Researcher: How does a small helical binder grip a site that mixes exposed aromatic rings with charged side chains and loop backbone? The target is an HTH gntR-type domain-containing protein from Alphaproteobacteria.

Target sequence: MSEPGSLVRALSGRLVARNFHSYVISEIGIGIASGRLAVGAILPNDAEMMDRYGVSRTVLREALKTLEAKGLVEARAKVGTRVLSRSRWNLYDRQVLGWIQEAGPDAAFLRSYVELREVIEMQTARFAAARRSAEQLRMLLYWLSQRSTMAALAEPFALAEFEFHRILCEASQNPFLRAAQGLVEFGVVQAIAPQVKAGAQDFAAQKSALYQALADAVARNAPDAAAEAMAAILASDRIWILGA

Starting binder: MYTRKEVKKLLRELSEEIEKLEKESGDDDDDDEVLEILISLYFFLLKQYKKGKDPDEIAEMLIAVMAII

Structure prediction before any mutation:
């Protein structure tokens, strides 16, 4: 769930747990994100939680510490473990975004997200065009090609599109933009998921010219042109994210 | 013939073996694939147990899974 591409893989609707810790944090995290475990509530005691989730005390305690580090819960002496308000949740954490994605984000959340995405990714494109290496440009062009090749398959297409954006984050040479790639992945998924529900047969069709323009601007080291091309891509995505 | 208490004990034994395998797992990708299968089977069987499915059927599957380990 925390790896690059993990939000894209969730498009298939499958969670693959490689250990009990990963399973338990996702079950509780989705429960919190969906409201089944209500904000402000005190979680059941350890024995009840162990029985509910079918895991040992050690696994449960590790899971609760992970959720606490992400801002979803807080252990309080003599009170127990409390579900924290949404203002405390680390919305930049890829796993938290994955749980919100699974739970189904509301329209107000998506509007706020789009505001941030559009600021971040336009500047990412600008910096990438100014700062990319020749090798990063070759990787960008590789993923541009994969995006087109995979146009009929939602998950491989979304992965190629995310990888294109991830390379822009790397090429920006800004450590904060590189660290924000989970937010970038979330946006790619939020734009494609409604198209899947609508029965799209060619995910590349609407934006191919825009992605080509972006890649060309980066190749030319043209920051303003790259930002403008990205702005057009994000405007197209906004329609799907907010109107679908 | 297995009781629900006996099935719960078998489920606990399977979970303990899986946790042991998790701790022994290193960089071996083959162990990761086996662990994914075992974890999926464990939670499937736990779900059947909680639904009140036939204890004998669940126990038979648990014993078969344990024999793989």
């Amino acid at each position: 769930m925390s790896e690059p591409g993990s939000l894209v893989r969730a498009l298939s609707g499958r969670l693959v747990a490689r250990n009990f810790h990963s399973y338990v944090i996702s079950e509780i995290g989705i429960g919190i994100a969906s409201g089944r475990l209500a904000v402000g509530a005190i979680l059941p005691n350890d024995a009840e939680m162990m029985d509910r989730y079918g895991v040992s005390r050690t696994v449960l305690r590790e899971a609760l510490k992970t959720l606490e580090a992400k801002g979803l819960v807080e252990a309080r002496a003599k009170v127990g473990t409390r579900v924290l308000s949404r203002s405390r949740w680390n919305l930049y954490d890829r796993q938290v975004l994955g749980w919100i994605q699974e739970a189904g984000p509301d329209a107000a959340f998506l509007r706020s997200y789009v505001e941030l995405r559009e600021v971040i990714e336009m500047q990412t494109a600008r910096f990438a065009a100014a700062r990319r290496s020749a090798e990063q440009l070759r990787m960008l062009l590789y993923w541009l090609s994969q995006r087109s090749t995979m146009a009929a398959l939602a998950e491989p297409f979304a992965l190629a599109e995310f990888e294109f954006h991830r390379i822009l984050c790397e090429a920006s040479q800004n450590p904060f933009l590189r660290a924000a790639q989970g937010l970038v992945e979330f946006g790619v998924v939020q734009a494609i998921a409604p198209q899947v529900k609508a029965g799209a047969q060619d995910f590349a069709a609407q934006k191919s010219a825009l992605y080509q323009a972006l890649a060309d601007a980066v190749a030319r080291n043209a920051p303003d042109a790259a930002a403008e091309a990205m702005a057009a891509i994000l405007a197209s995505d906004r329609i799907w994210i907010l109107g679908a | 013939m297995y009781t629900r208490k006996e099935v719960k004990k078998l489920l606990r034994e399977l979970s303990e073996e899986i946790e042991k395998l998790e701790k022994e797992s290193g960089d071996d990708d083959d162990d990761d694939e086996v662990l994914e299968i075992l974890i999926s089977l464990y939670f499937f069987l736990l779900k059947q147990y909680k639904k009140g499915k036939d204890p004998d059927e669940i126990a038979e599957m648990l014993i078969a899974v344990m024999a793989i380990i």

Modeller: It has to cover the rings while satisfying the polar groups beside them. All structures and outcomes here are computed, not measured. Each candidate is compared with the reference, the best design so far.

Researcher: The binder's Glu19 touches target Phe20 and hydrogen-bonds to Ser56, Glu36 forms a salt bridge with target Arg18, and Ile39 lies against target Arg18, Asn19 and Phe20. Would E19L, E36W and I39Y together strengthen binding?

Modeller: No, predicted binding weakens sharply, and no reliable pose emerges. Lost polar bonds and added bulk could both contribute.

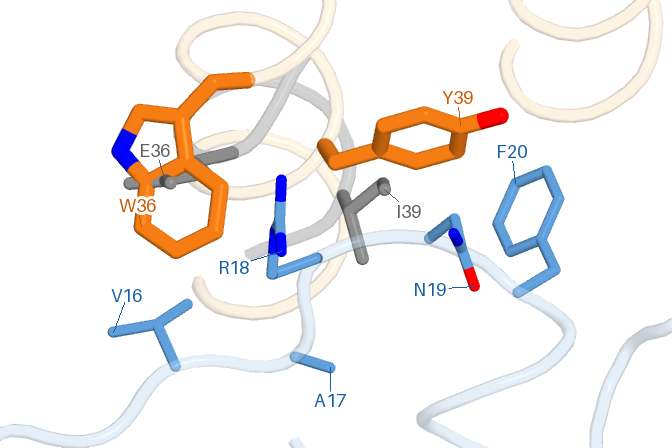
I39Y and E36W near target Arg18, Asn19 and Phe20, with old side chains gray, new ones orange and target residues blue. Only one of the repeated predictions is pictured each time, with dashes for its possible hydrogen bonds; a bond that most other predictions lack is treated as absent in the text.

Researcher: Phe43, on the binder's second helix, rests against target Phe20 and Tyr23. Does F43T reduce affinity?

Modeller: No, predicted affinity is about unchanged. Thr43 keeps only the Tyr23 contact, while binder Lys50 gains a salt bridge to target Asp51, which may compensate.

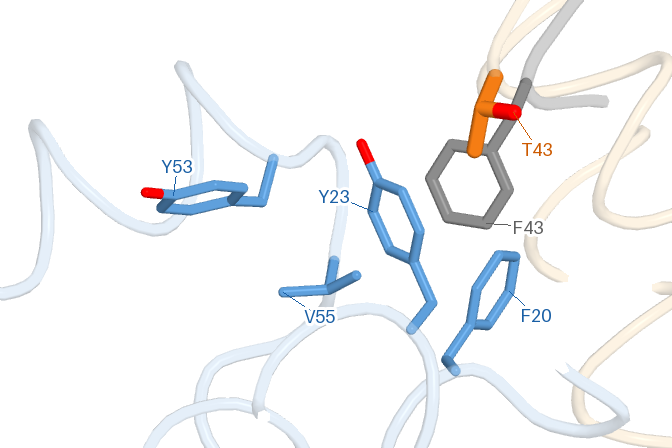
F43T beside target Phe20 and Tyr23.

Researcher: What happens with E19Q alone, at the first-helix glutamate that bonds to target Ser56?

Modeller: Binding is predicted to deteriorate, and the pose becomes uncertain. Glutamine is similar in size but neutral, so the serine may prefer a charged hydrogen-bond acceptor.

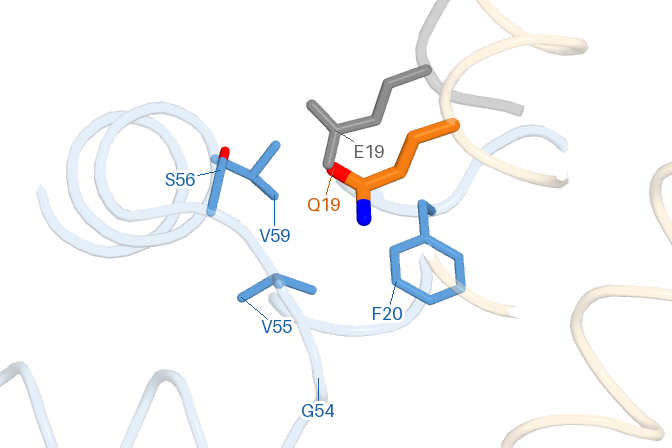
E19Q near target Phe20 and Ser56.

Researcher: Binder Lys50 hydrogen-bonds to the backbone of target Asp51 and Arg52. Would K50A compromise the hold?

Modeller: Yes, the predicted hold loosens, with no dependable placement. Alanine's side chain cannot donate hydrogen bonds, which probably frees this edge of the interface.

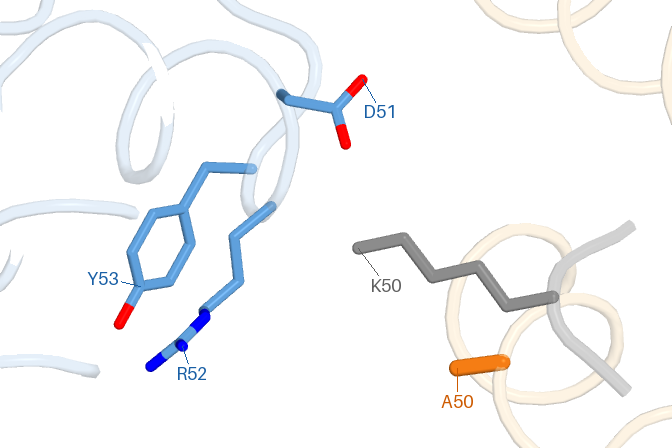
K50A near target Asp51 and Arg52.

Researcher: E19I puts a hydrophobic residue where the glutamate meets target Phe20 and Ser56. Keep it or drop it?

Modeller: Drop it; predicted binding suffers badly and the pose is unresolved. Isoleucine cannot bond to the serine at all, which may explain why it fares worse than glutamine.

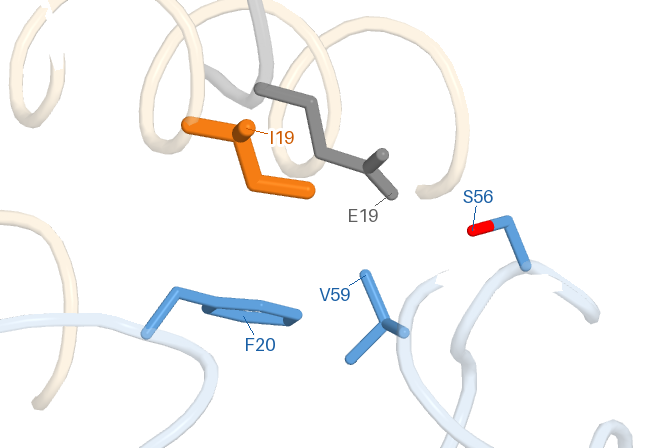
E19I near target Phe20, Ser56 and Val59.

Researcher: Binder Glu22 leans on target Asn19 and hydrogen-bonds to the Phe20 backbone. Would E22V make binding stronger?

Modeller: No, it is expected to weaken, and no clear pose remains. Valine probably leaves that backbone without its partner.

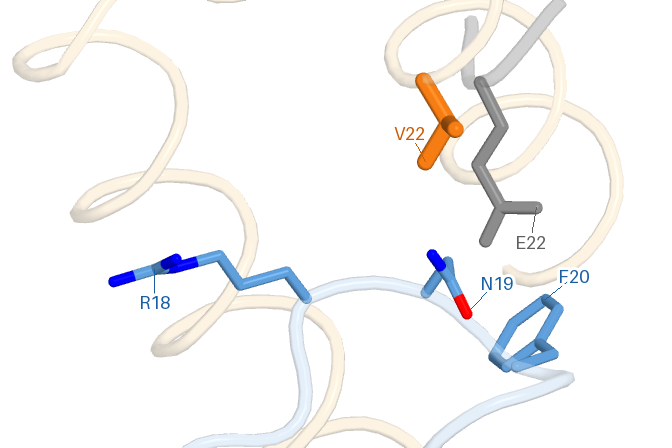
E22V near target Asn19 and Phe20.

Researcher: Binder Leu35 only grazes target Arg18. Does L35F lower affinity?

Modeller: No, computed affinity stays about level. The ring brushes target Ala17 and Arg18, apparently too lightly to matter.

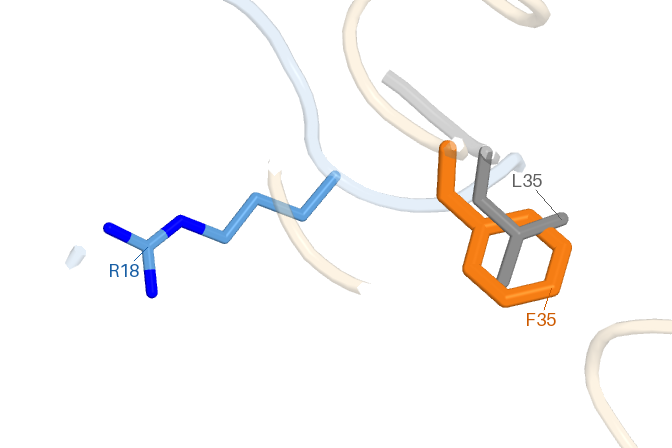
L35F beside target Arg18.

Researcher: Ser15, on the binder's first helix, sits against target Phe20. What does S15I do?

Modeller: Predicted binding deteriorates, without a trustworthy pose. Isoleucine branches right beside the backbone, and there may be no room for that here.

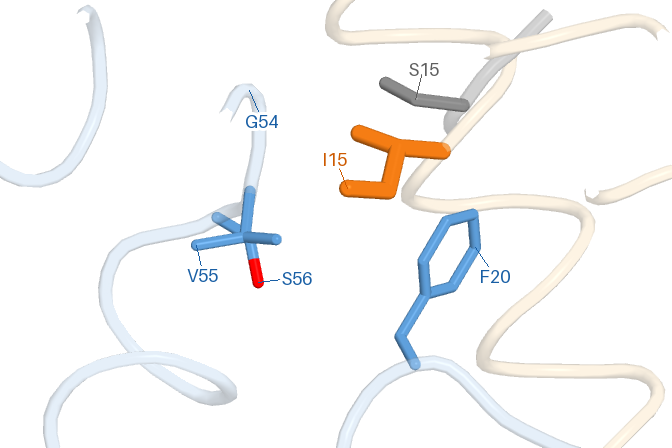
S15I near target Phe20, Val55 and Ser56.

Researcher: Would E22L, replacing the glutamate at target Asn19 and the Phe20 backbone, compromise the hold?

Modeller: Yes, the modelled hold weakens and the placement is unclear. Leucine is longer than valine yet also loses, which points to the missing hydrogen bond.

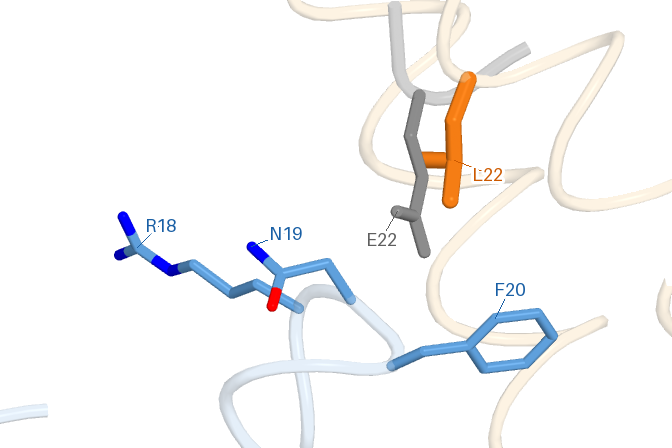
E22L near target Asn19 and Phe20.

Researcher: S15M also replaces the serine against target Phe20. Would you keep or drop it?

Modeller: Keep it; predicted binding improves, and this becomes the reference. Met15 retains Phe20 and reaches target Val55 and Ser56. Its flexible, unbranched chain plausibly threads into space that isoleucine cannot use.

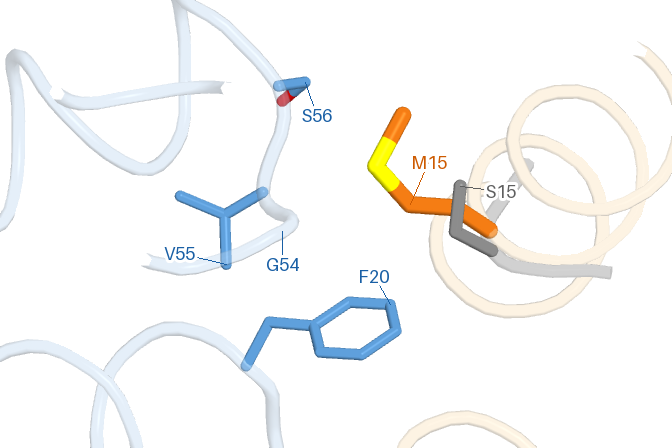
S15M with target Phe20, Val55 and Ser56.

Researcher: Binder Tyr42 contacts target Phe20 and Gly54, bonding to the glycine's backbone. Leu46 skims Gly54, and Lys50 bonds to the target's Asp51 and Arg52 backbone. Would Y42V, L46Y and K50Y strengthen binding?

Modeller: No, predicted binding falls steeply, leaving no credible pose. Disrupting two backbone anchors is a plausible cause, but the three effects cannot be separated.

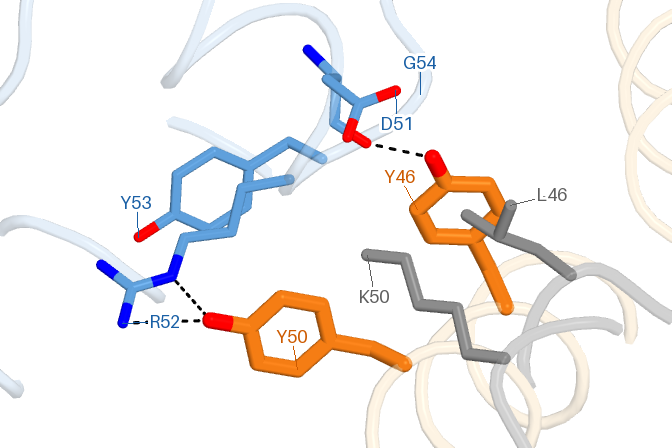
L46Y and K50Y near target Asp51, Arg52, Tyr53 and Gly54.

Researcher: Binder Ile18 presses on target Phe20. Does I18V cost affinity?

Modeller: No, the prediction hardly moves, so the reference stands. Val18 still meets the ring. Elsewhere, binder Phe43 picks up target Val55, while Glu36 loses a contact with target Val16.

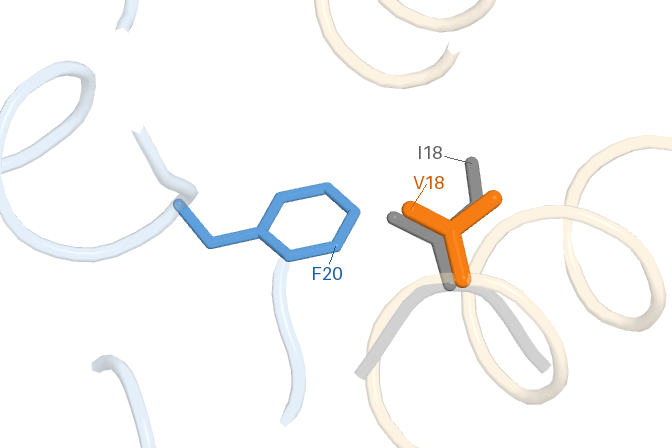
I18V beside target Phe20.

Researcher: Binder Glu19 bonds to target Ser56, Glu22 bonds to the Phe20 backbone, and Leu35 grazes target Arg18. What happens with E19N, E22Y and L35P?

Modeller: Binding is expected to deteriorate greatly, and the pose is undetermined. Both glutamates disappear and proline may distort the second helix, so no single substitution can be blamed.

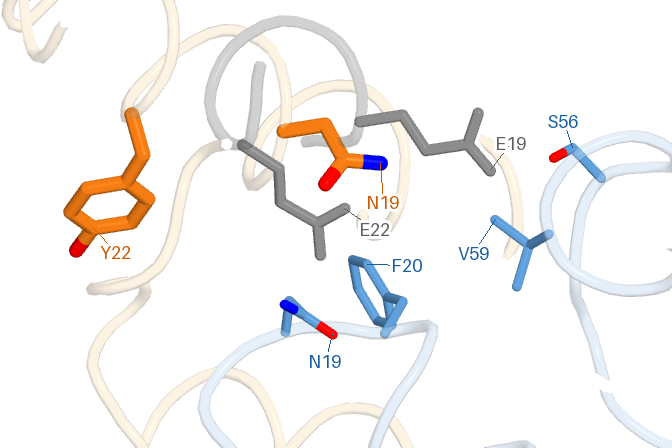
E19N and E22Y near target Asn19, Phe20 and Ser56.

Researcher: Binder Asp32 touches target Arg18, while Asp31 and the terminal Ile69 make no lasting contact. Would D31E, D32N and I69V compromise the hold?

Modeller: Unlikely; the predicted hold is much the same, and the reference stays. None of the new residues touches the target steadily, though binder Glu19 gains a bond to the target's Ser56 backbone. The Asp32 contact seems dispensable.

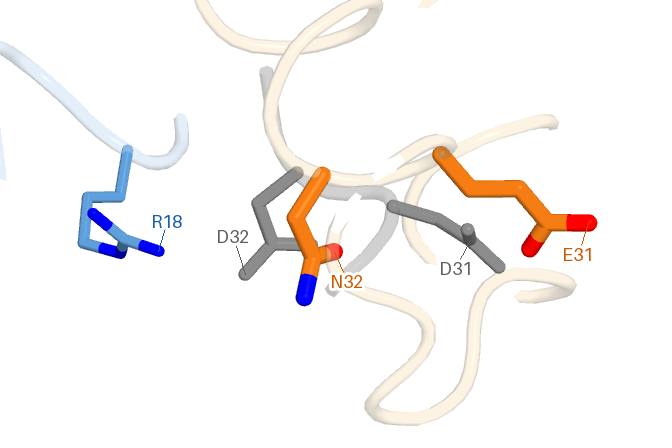
D32N and D31E near target Arg18.

Researcher: Binder Leu46 skims target Gly54, Lys50 bonds to the Asp51 and Arg52 backbone, and third-helix Ile63 has no steady target contact. Keep or drop L46F, K50Q and I63E?

Modeller: Keep them; predicted binding improves, giving a new reference. Phe46 lies across target Arg52, Tyr53 and Gly54, Gln50 preserves the Arg52 backbone bond, and Glu63 makes no steady contact. Binder Phe43 gains target Val55, and Glu36 loses Val16. The ring's broader coverage may help, but nothing isolates it.

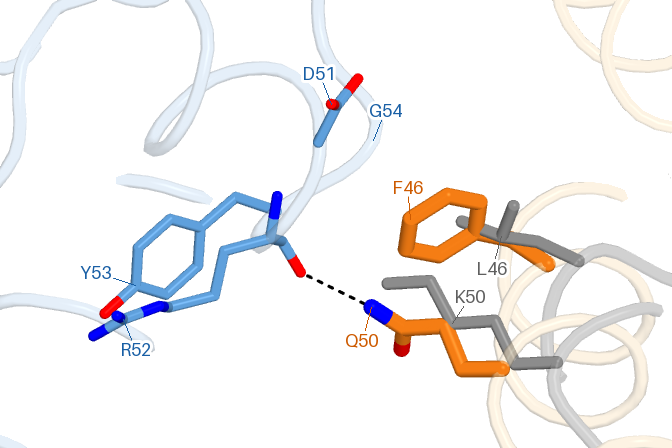
L46F and K50Q with target Arg52, Tyr53 and Gly54.

Researcher: Binder Lys8 pairs with target Asp51, Glu36 lies against target Arg18, and Phe46 covers target Arg52 to Gly54. Would K8E, E36Y and F46D strengthen binding?

Modeller: No, computed binding is far weaker, with no convincing pose. Glu8 could repel Asp51, Tyr36 cannot offset the arginine's charge, and Asp46 gives up the ring. Any of these may contribute.

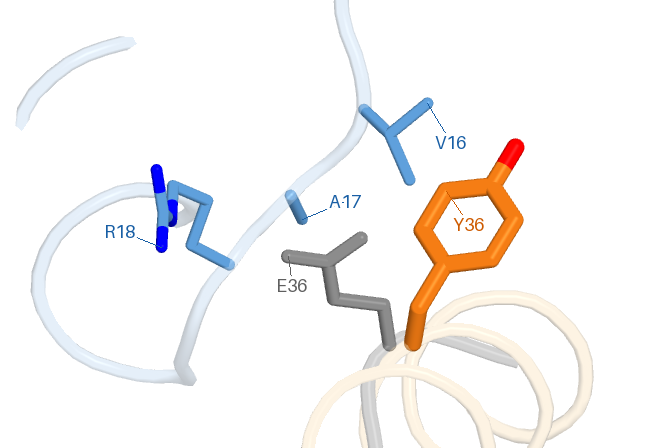
E36Y near target Val16, Ala17 and Arg18, with the variant laid onto the earlier design's pose.

Researcher: Binder Lys23 makes no persistent target contact. Does K23N reduce affinity?

Modeller: No, predicted affinity holds about steady, as does the reference. Asn23 likewise stays out of the interface.

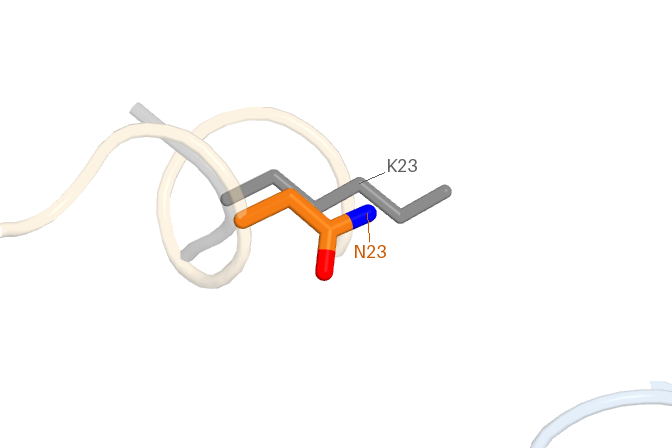
K23N, with no target residue close enough to draw.

Researcher: What happens with I18L, at the binder isoleucine pressing on target Phe20?

Modeller: Predicted binding improves, and this candidate becomes the reference. Leu18 still meets Phe20, while binder Glu19 adds a bond to the target's Ser56 backbone and a contact with Val59. Leucine branches farther out than isoleucine or valine and may seat the helix better. The extra bond alone is an unlikely explanation, since it appeared earlier without a gain.

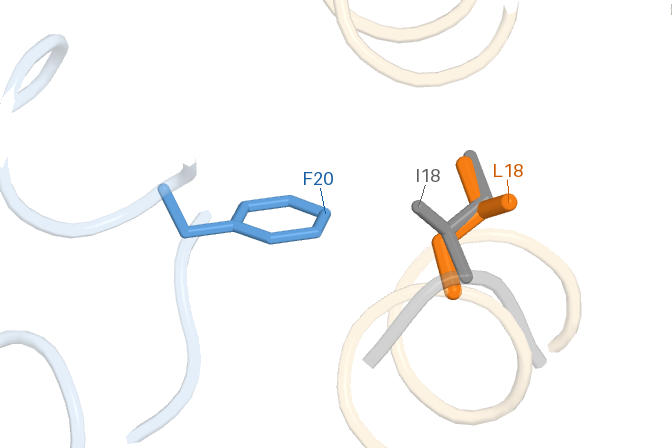
I18L beside target Phe20.

Researcher: Which design is best overall?

Modeller: That one, carrying S15M, I18L, L46F, K50Q and I63E. Its modelled interface is confident, and its predicted binding is far better than the start's.

Final binder: MYTRKEVKKLLRELMEELEKLEKESGDDDDDDEVLEILISLYFFLFKQYQKGKDPDEIAEMLEAVMAII

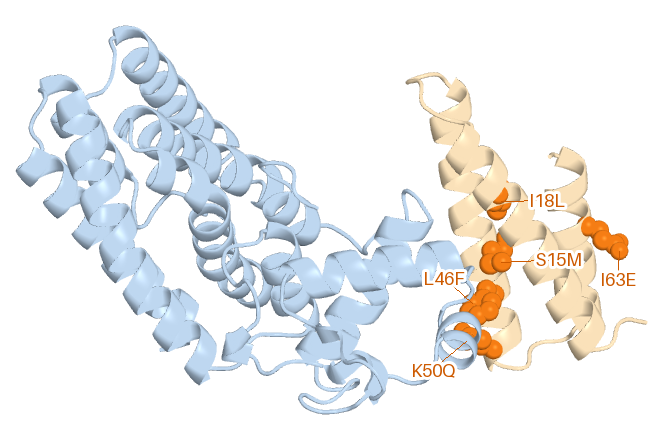
The final complex, with the target pale blue, the binder pale orange and side chains changed from the start as orange spheres.

Researcher: So what does this target want from a binder?

Modeller: The predictions favor a hydrophobic cradle around target Phe20, built from binder Met15, Leu18, Ile39, Tyr42 and Phe43, although position 43 tolerates threonine. Shape matters, with methionine preferred at 15 and leucine at 18.

They also favor polar anchors around that cradle: Glu19 for target Ser56, Glu22 for the Phe20 backbone, and a long hydrogen-bond donor at 50 for the Arg52 backbone. Phe46 over target Arg52 to Gly54, Tyr42's bond to Gly54, Lys8 opposite Asp51 and Glu36 beside Arg18 look worth retaining, though their support comes from combined substitutions.

They disfavor isoleucine at 15, removing the charge at 19, hydrophobic replacements at 22 and alanine at 50. Substitutions with little or no target contact, such as those at 23 and 35 alone, are predicted to offer little.